# Fitting a minibinder to MraZ

The starting design is a 92-residue helical minibinder that lays its third helix across the transcriptional regulator MraZ. Every structure here is modelled, and every effect on binding is calculated rather than measured.

Target sequence: MFRGSHEHTLDPKGRMSIPAKFREVLSSKGDDRIVITNFVIDSTRCLDVYPLDEWLRFEEEIRKRPKFERRMVLFQNYYLGGAHECSLDPHGRILIPPMLRQYANLKKDVVVVSALDKFRVWDSEAWKKVFTEAEEKLMQEPDFLGDLGL

Starting binder sequence: GISRRLIRRALEVAEQIAEEQGLSEEQRERLLDYAEFILEELEDRGFGLGEDIDEEDEELIIAFLDWMLFLAAHQYVDDPEAMRREFRRMMQ

Predicted starting complex, target first:
């Protein structure tokens, strides 16, 4: 399980080091293959990155859903259609494809954020905006944390 | 009828993509036309895009549109028929 957020950089060729703590998680699985795909939260684009075993589990869960459900078809076309499999290089980096880098508007400074069994890659400025907007929503909703039992 | 808010949001997505990719005015108009084509096709297929669309469905529609418009701008912007074929392929 991935934890925390980590500031990183994207080199000119589009390579990004995987945070050391996240590499420990991948190493414990014995497989350095990953899947990168497009995602969006509140109109702000990002990338989802799965260890391959978690991606395969996700795919299996999707295949169990009714094929005729129109919303599921739309989601599958969006999420699976953008998916790109790759592996870490010998230096613990991944190469993010140019189309996905452009989709998520990734510049030099990025933030790698845990999402339980996967992680997300954000442009640094995009992450600041998303974090600020989430903070504002929590301040505007009375007892939201109380409704979660916190 | 298709929700006015959804139409506005879809066109805003297309405008933002056109600006980000430096599209010509003609290319921009093609992208806007494609956004409307996608919404019309989804409504015709029964996705329920009226004013009573729930928030989760609206967000899913916008995410899908954003991706389709992004791909179109990168790969098909000079070929409106290829754009429409790609949408139909994705929906099959």
């Amino acid at each position: 399980m991935f934890r925390g957020s980590h500031e990183h950089t994207l080199d000119p060729k589009g390579r990004m080091s995987i945070p050391a703590k996240f590499r420990e998680v991948l190493s414990s699985k014995g497989d350095d293959r990953i899947v990168i795909t497009n995602f969006v939260i509140d109109s702000t684009r990002c990338l989802d990155v799965y260890p391959l075993d978690e991606w395969l589990r996700f795919e299996e869960e999707i295949r169990k859903r009714p094929k005729f459900e129109r919303r599921m078809v739309l989601f599958q076309n969006y999420y699976l259609g953008g998916a790109h499999e790759c592996s870490l290089d010998p230096h613990g980096r991944i190469l993010i494809p140019p189309m996905l880098r452009q989709y998520a508007n990734l510049k030099k400074d990025v933030v790698v954020v845990s999402a339980l069994d996967k992680f997300r890659v954000w442009d640094s400025e995009a992450w600041k905006k998303v974090f600020t907007e989430a903070e504002e929503k929590l301040m505007q909703e009375p007892d939201f944390l109380g409704d979660l039992g916190l | 009828g298709i929700s006015r808010r959804l139409i506005r949001r879809a066109l805003e997505v297309a405008e933002q993509i056109a600006e980000e990719q430096g599209l010509s005015e003609e290319q921009r108009e093609r992208l806007l036309d494609y956004a409307e084509f996608i919404l019309e096709e989804l409504e015709d297929r029964g996705f329920g895009l009226g004013e009573d669309i729930d928030e989760e469905d609206e967000e899913l529609i916008i995410a899908f549109l954003d991706w389709m418009l992004f791909l179109a701008a990168h790969q098909y912007v000079d070929d409106p028929e290829a754009m429409r074929r790609e949408f139909r392929r994705m929906m099959q």

Along that helix, Leu60, Ile61 and Phe64 meet target Leu74, while Trp67 nestles among target Asn38, Tyr78, Gly82, Leu100 and Tyr103. Phe70, Leu71, His74 and Gln75 gather around target Met99. Asp57 and Asp66 form salt bridges with target Arg71 and Arg45, respectively. Residues belong to the binder unless marked as the target's, and each variant is built on the current lead, initially this design.

## Variant 1

Is a variant with serine in place of Asp54 and tyrosines in place of His74 and Gln75 worth pursuing? Yes, it is predicted to bind far better and becomes the current lead.

Both tyrosines lie against target Met99, and Tyr74 packs on target Gln102 where histidine made a hydrogen bond. Trp67 now reaches target Met99 too, and Phe64 reaches target Tyr78. Aromatic rings plausibly suit methionine's flexible, nonpolar side chain. Loop position 54 makes no lasting contact either way, though its contribution cannot be separated.

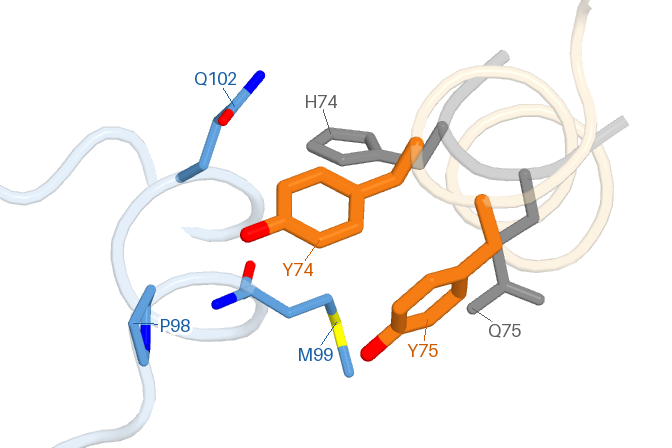
Tyrosines in place of His74 and Gln75 near target Pro98, Met99 and Gln102, with old side chains gray, new ones orange and target residues blue. In every panel, a dashed line is a polar contact in that particular model; the text follows the consensus of the predictions, so the two can differ.

## Variant 2

Is binding gained or reduced with glutamine in place of Ile17, asparagine in place of Gln21, tyrosine in place of Asp57 and aspartate in place of Leu60? Reduced, the prediction says.

The salt bridge to target Arg71 moves from position 57 to 60, which loses its contacts with target Leu74 and Phe75. That lost nonpolar cover may outweigh Asn21's new hydrogen bond to target Gln102.

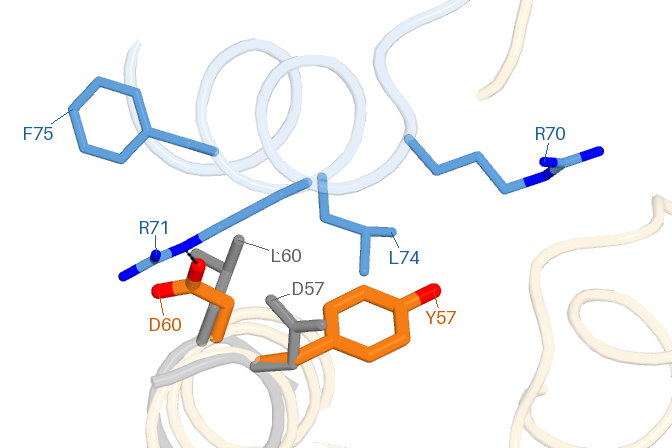
Aspartate in place of Leu60 and tyrosine in place of Asp57, near target Arg70, Arg71, Leu74 and Phe75.

## Variant 3

Do isoleucine in place of Glu20, histidine in place of Gln21 and tryptophan in place of Asp66 make a gain-of-binding variant? No, computed binding falls sharply.

Ile20 and Trp66 pack on target Gln102 and Tyr103, respectively, but both salt bridges to target Arg45 vanish. Leaving that charge unpartnered probably hurts, and Phe70 also slips off target Tyr103.

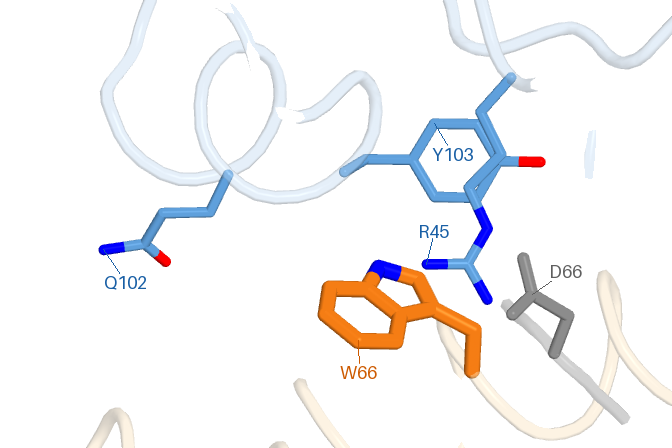
Tryptophan in place of Asp66, near target Arg45, Gln102 and Tyr103.

## Variant 4

Do aspartate in place of Glu56, tryptophan in place of Leu60 and glutamine in place of Phe70 compromise binding? Yes, severely, according to the prediction.

No reliable binding arrangement emerges, so explanations are tentative. Tryptophan may crowd leucine's place beside target Arg71, Leu74 and Phe75, while glutamine removes a ring from target Met99, Gln102 and Tyr103.

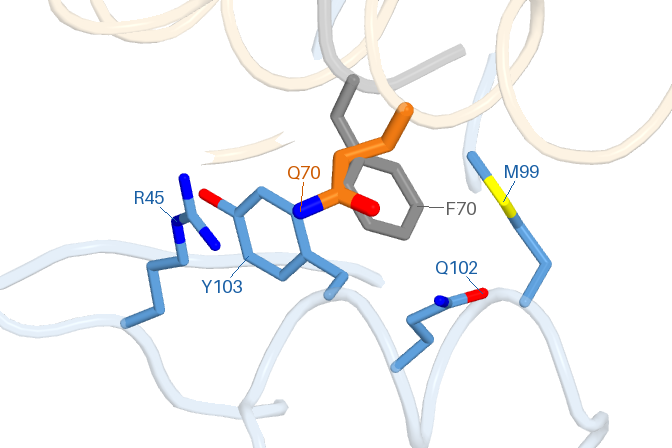
Glutamine in place of Phe70, with target Arg45, Met99, Gln102 and Tyr103.

## Variant 5

Is a variant with threonine in place of Ile17, leucine in place of Phe64 and phenylalanine in place of Leu71 worth pursuing? No, it is expected to bind far worse.

Position 64 keeps target Tyr78 but trades target Leu74 for Asn77, and Met90's backbone loses its hydrogen bond to that asparagine. Phe71 still meets target Met99. The smaller Leu64 may fill its space less well.

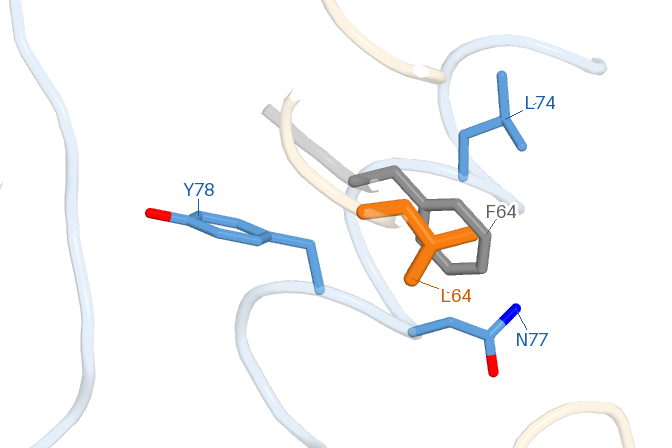
Leucine in place of Phe64, near target Leu74, Asn77 and Tyr78.

## Variant 6

Is binding gained or reduced with methionine in place of Gln21, alanine in place of Leu42, arginine in place of Leu60 and phenylalanine in place of Tyr75? Greatly reduced in the model, which cannot place the binder with confidence.

Arg60 would put a positive charge beside target Arg71, where leucine offered nonpolar packing. Repulsion is a reasonable suspicion, though the other mutations may contribute.

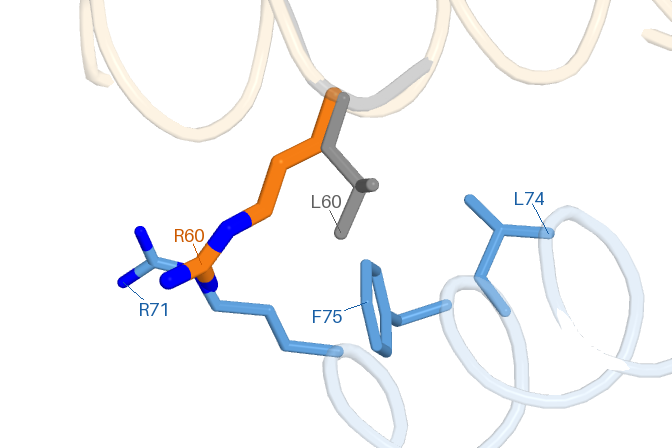
Arginine in place of Leu60, overlaid on the current lead's pose, near target Arg71, Leu74 and Phe75.

## Variant 7

Should arginine in place of Ile17, glutamate in place of Gly46 and glycine in place of Ala63 count as a gain of binding? No, the predicted loss is large.

Glu46 preserves the backbone hydrogen bond to target Arg70. However, Arg17 brings like charge near target Arg45, whose bridge to Glu20 disappears. Gly63 loses target Tyr78 and may also loosen the helix.

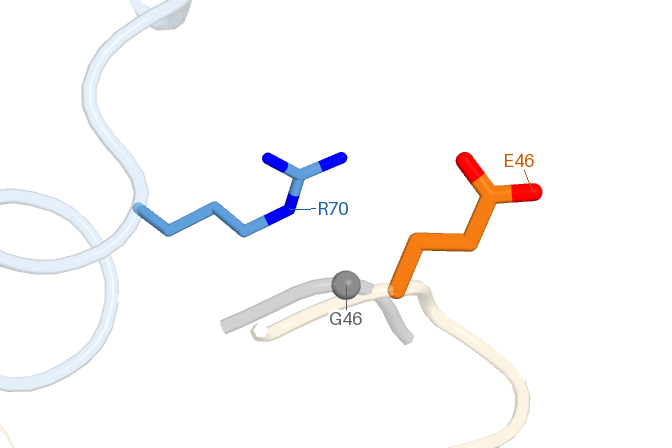
Glutamate in place of Gly46, beside target Arg70.

## Variant 8

Do aspartate in place of Ser54, proline in place of Asp66, asparagine in place of Leu71 and histidine in place of Tyr74 compromise binding? Yes, predicted binding drops steeply, and the binder's position is uncertain.

Proline cannot bridge to target Arg45 and tends to disrupt helices. Asn71 and His74 also offer target Met99 less nonpolar surface. Either effect could matter.

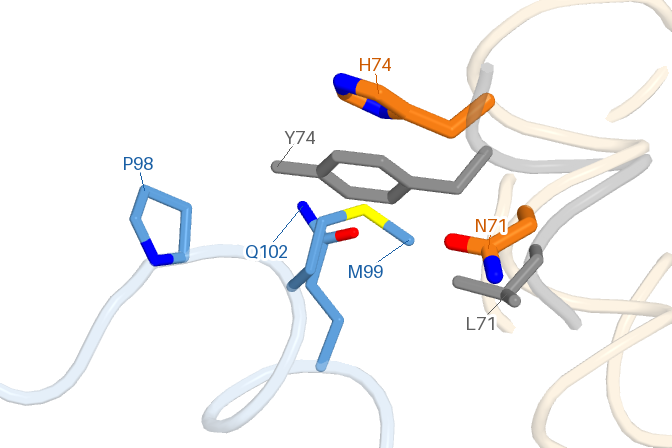
Histidine in place of Tyr74 and asparagine in place of Leu71, with target Pro98, Met99 and Gln102.

## Variant 9

Is a variant with aspartate in place of Glu20, valine in place of Ile61 and methionine in place of Phe70 worth pursuing? No, its modelled binding is weaker.

The shorter Asp20 misses target Arg45, and Val61 only grazes target Leu74. Met70 keeps all of phenylalanine's partners, though perhaps it fits them less snugly than a flat ring.

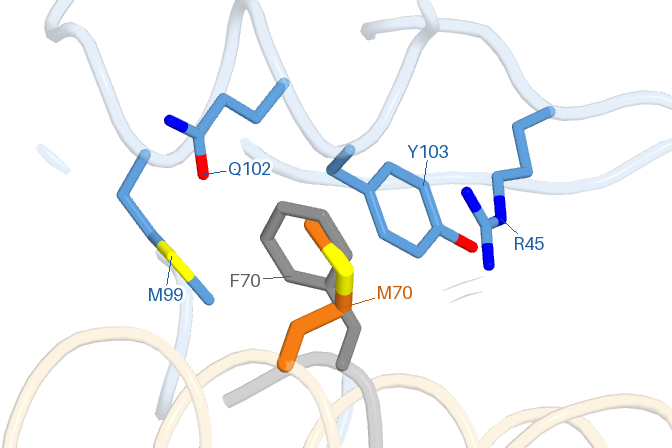
Methionine in place of Phe70, near target Arg45, Met99, Gln102 and Tyr103.

## Variant 10

Is binding gained or reduced with valine in place of Phe47, isoleucine in place of Phe64 and methionine in place of Phe70? Heavily reduced, by calculation, with no dependable model of the complex.

Phe47 covered target Arg70 and Leu74, and Phe64 covered target Leu74 and Tyr78. Met70 also appears in the milder loss of variant 9, which suggests that shrinking these other rings adds to the damage.

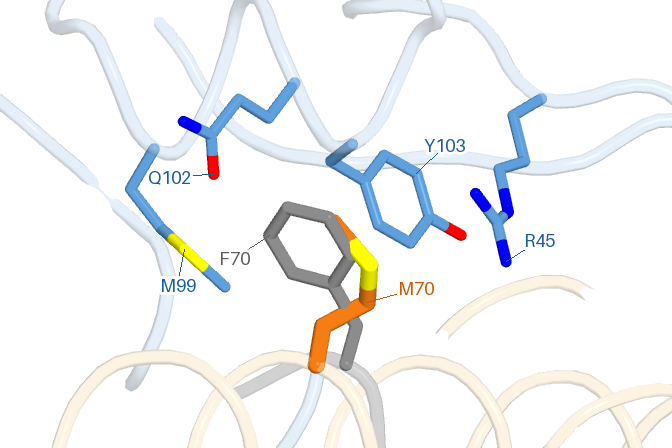
Methionine in place of Phe70, shown with target Arg45, Met99, Gln102 and Tyr103.

## Variant 11

Do phenylalanine in place of Ile17, aspartate in place of Glu56, methionine in place of Ile61 and valine in place of Met90 make a gain-of-binding variant? No, predicted binding is much weaker.

Met61 and Val90 retain their contacts with target Leu74 and Asn77, respectively. Asp56 loses target Arg71, Glu20 loses target Arg45, and Ala63 and Phe64 leave target Tyr78. These scattered changes identify no single cause.

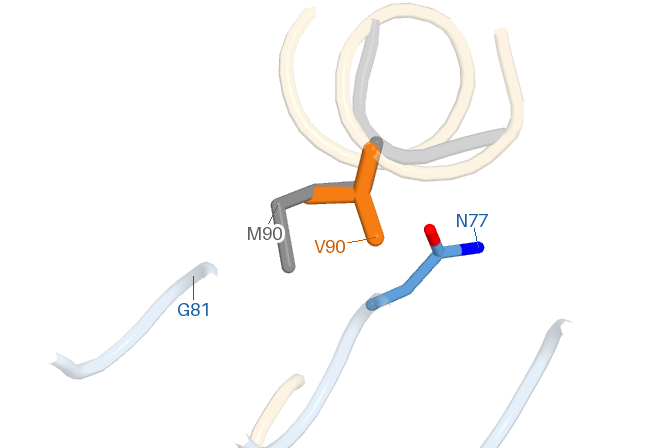
Valine in place of Met90, near target Asn77 and Gly81.

## Variant 12

Do asparagine in place of Leu71, histidine in place of Tyr74 and glutamine in place of Tyr75 compromise binding? Yes, the computed penalty is large.

His74 regains its hydrogen bond to target Gln102, but Asn71 and Gln75 merely brush target Met99, and Trp67 loses it. Ser54 remains, so the result suggests that nonpolar cover around this methionine matters more than the hydrogen bond.

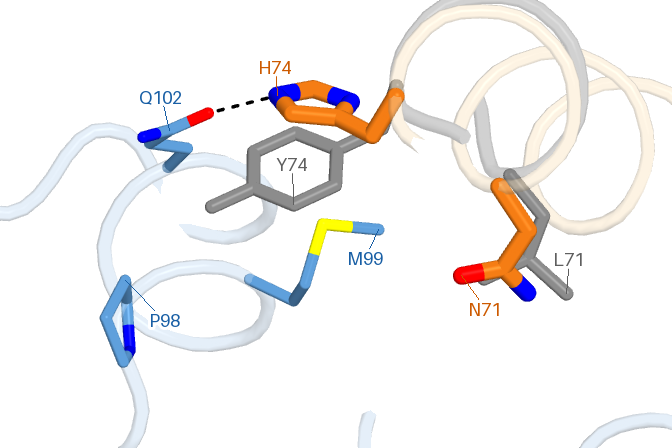
Histidine in place of Tyr74 and asparagine in place of Leu71, near target Pro98, Met99 and Gln102.

## Variant 13

Is a variant with leucine in place of Gln21, threonine in place of Trp67 and lysine in place of Met90 worth pursuing? No, it is predicted to bind far more weakly.

Of tryptophan's broad set of partners, Thr67 keeps only target Tyr78, probably leaving a hollow. Leu21's packing on target Gln102 and Lys90's hydrogen bond to the backbone of target Gly81 apparently cannot compensate.

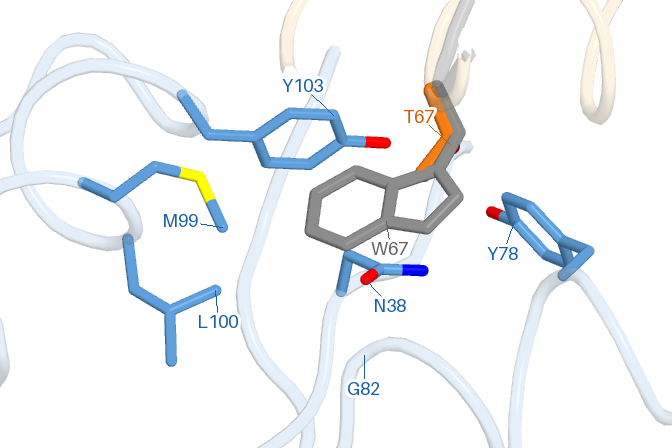
Threonine in place of Trp67, among target Asn38, Tyr78, Gly82, Met99, Leu100 and Tyr103.

## Variant 14

Is binding gained or reduced with glutamine in place of Glu20, threonine in place of Ser24, threonine in place of Ile61 and isoleucine in place of Ala63? Gained, the prediction says, and this becomes the current lead.

Ile63 keeps target Tyr78 and extends to target Val40, plausibly filling nonpolar space that alanine left open. Thr24 makes no lasting contact, Thr61 only skims target Leu74, and Gln20 gives up the bridge to target Arg45. Those losses seem tolerable here, perhaps because Phe64 and Asp66 still serve those target residues.

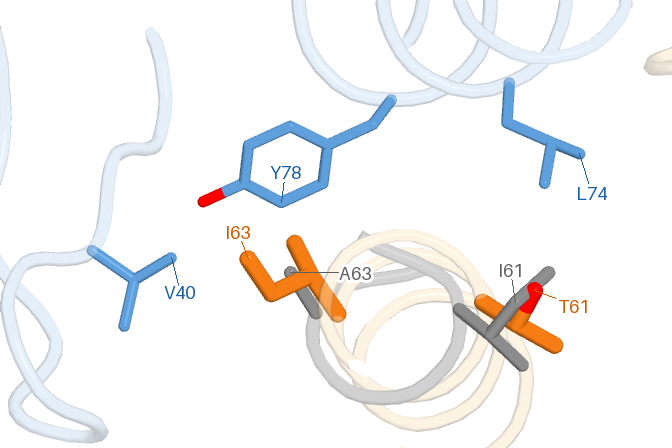
Isoleucine in place of Ala63 and threonine in place of Ile61, near target Val40, Leu74 and Tyr78.

## Variant 15

Should valine in place of Ile63 and phenylalanines in place of Tyr74 and Tyr75 count as a gain of binding? No, modelled binding declines.

Each position keeps its partners, so the contacts do not explain the loss. The missing methyl group or hydroxyls may matter.

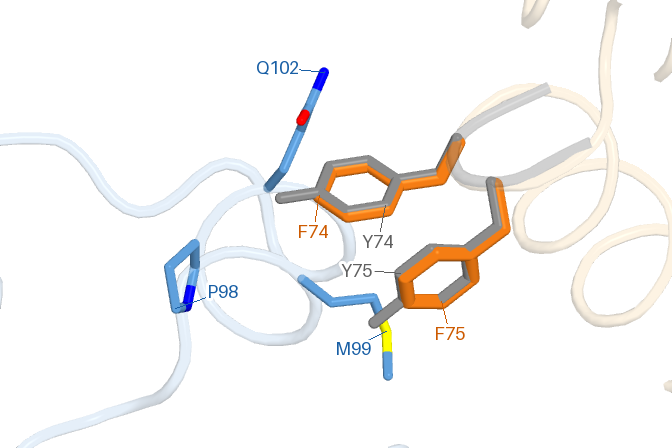
Phenylalanines in place of Tyr74 and Tyr75, near target Pro98, Met99 and Gln102.

## What MraZ wants from a binder

Variant 14 is the best design overall, with a confidently modelled interface and far better predicted binding than the start. It carries Ser54, Tyr74 and Tyr75 from variant 1, plus Gln20, Thr24, Thr61 and Ile63.

Final binder sequence: GISRRLIRRALEVAEQIAEQQGLTEEQRERLLDYAEFILEELEDRGFGLGEDISEEDEELTIIFLDWMLFLAAYYYVDDPEAMRREFRRMMQ

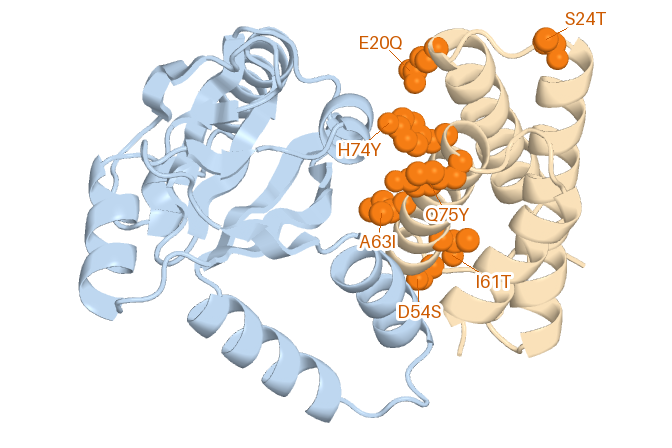
The final complex, with the target pale blue, the binder pale orange and side chains that differ from the start as orange spheres.

Although mutations were always combined, the predictions favor a largely nonpolar third helix. Trp67 supplies central bulk, Ile63 spans target Val40 and Tyr78, and Phe70, Leu71, Tyr74 and Tyr75 surround target Met99. Phe47 and Phe64 cover target Leu74, and Leu60 meets target Arg71 and Phe75. Acidic Asp57 and Asp66 partner target Arg71 and Arg45, while the backbones of Gly46 and Met90 hydrogen-bond to target Arg70 and Asn77.

The predictions disfavor shrinking the aromatic residues, putting charge at position 60, placing small polar side chains against target Met99, bringing positive charge near the target's arginines, and introducing glycine or proline into the binding helix.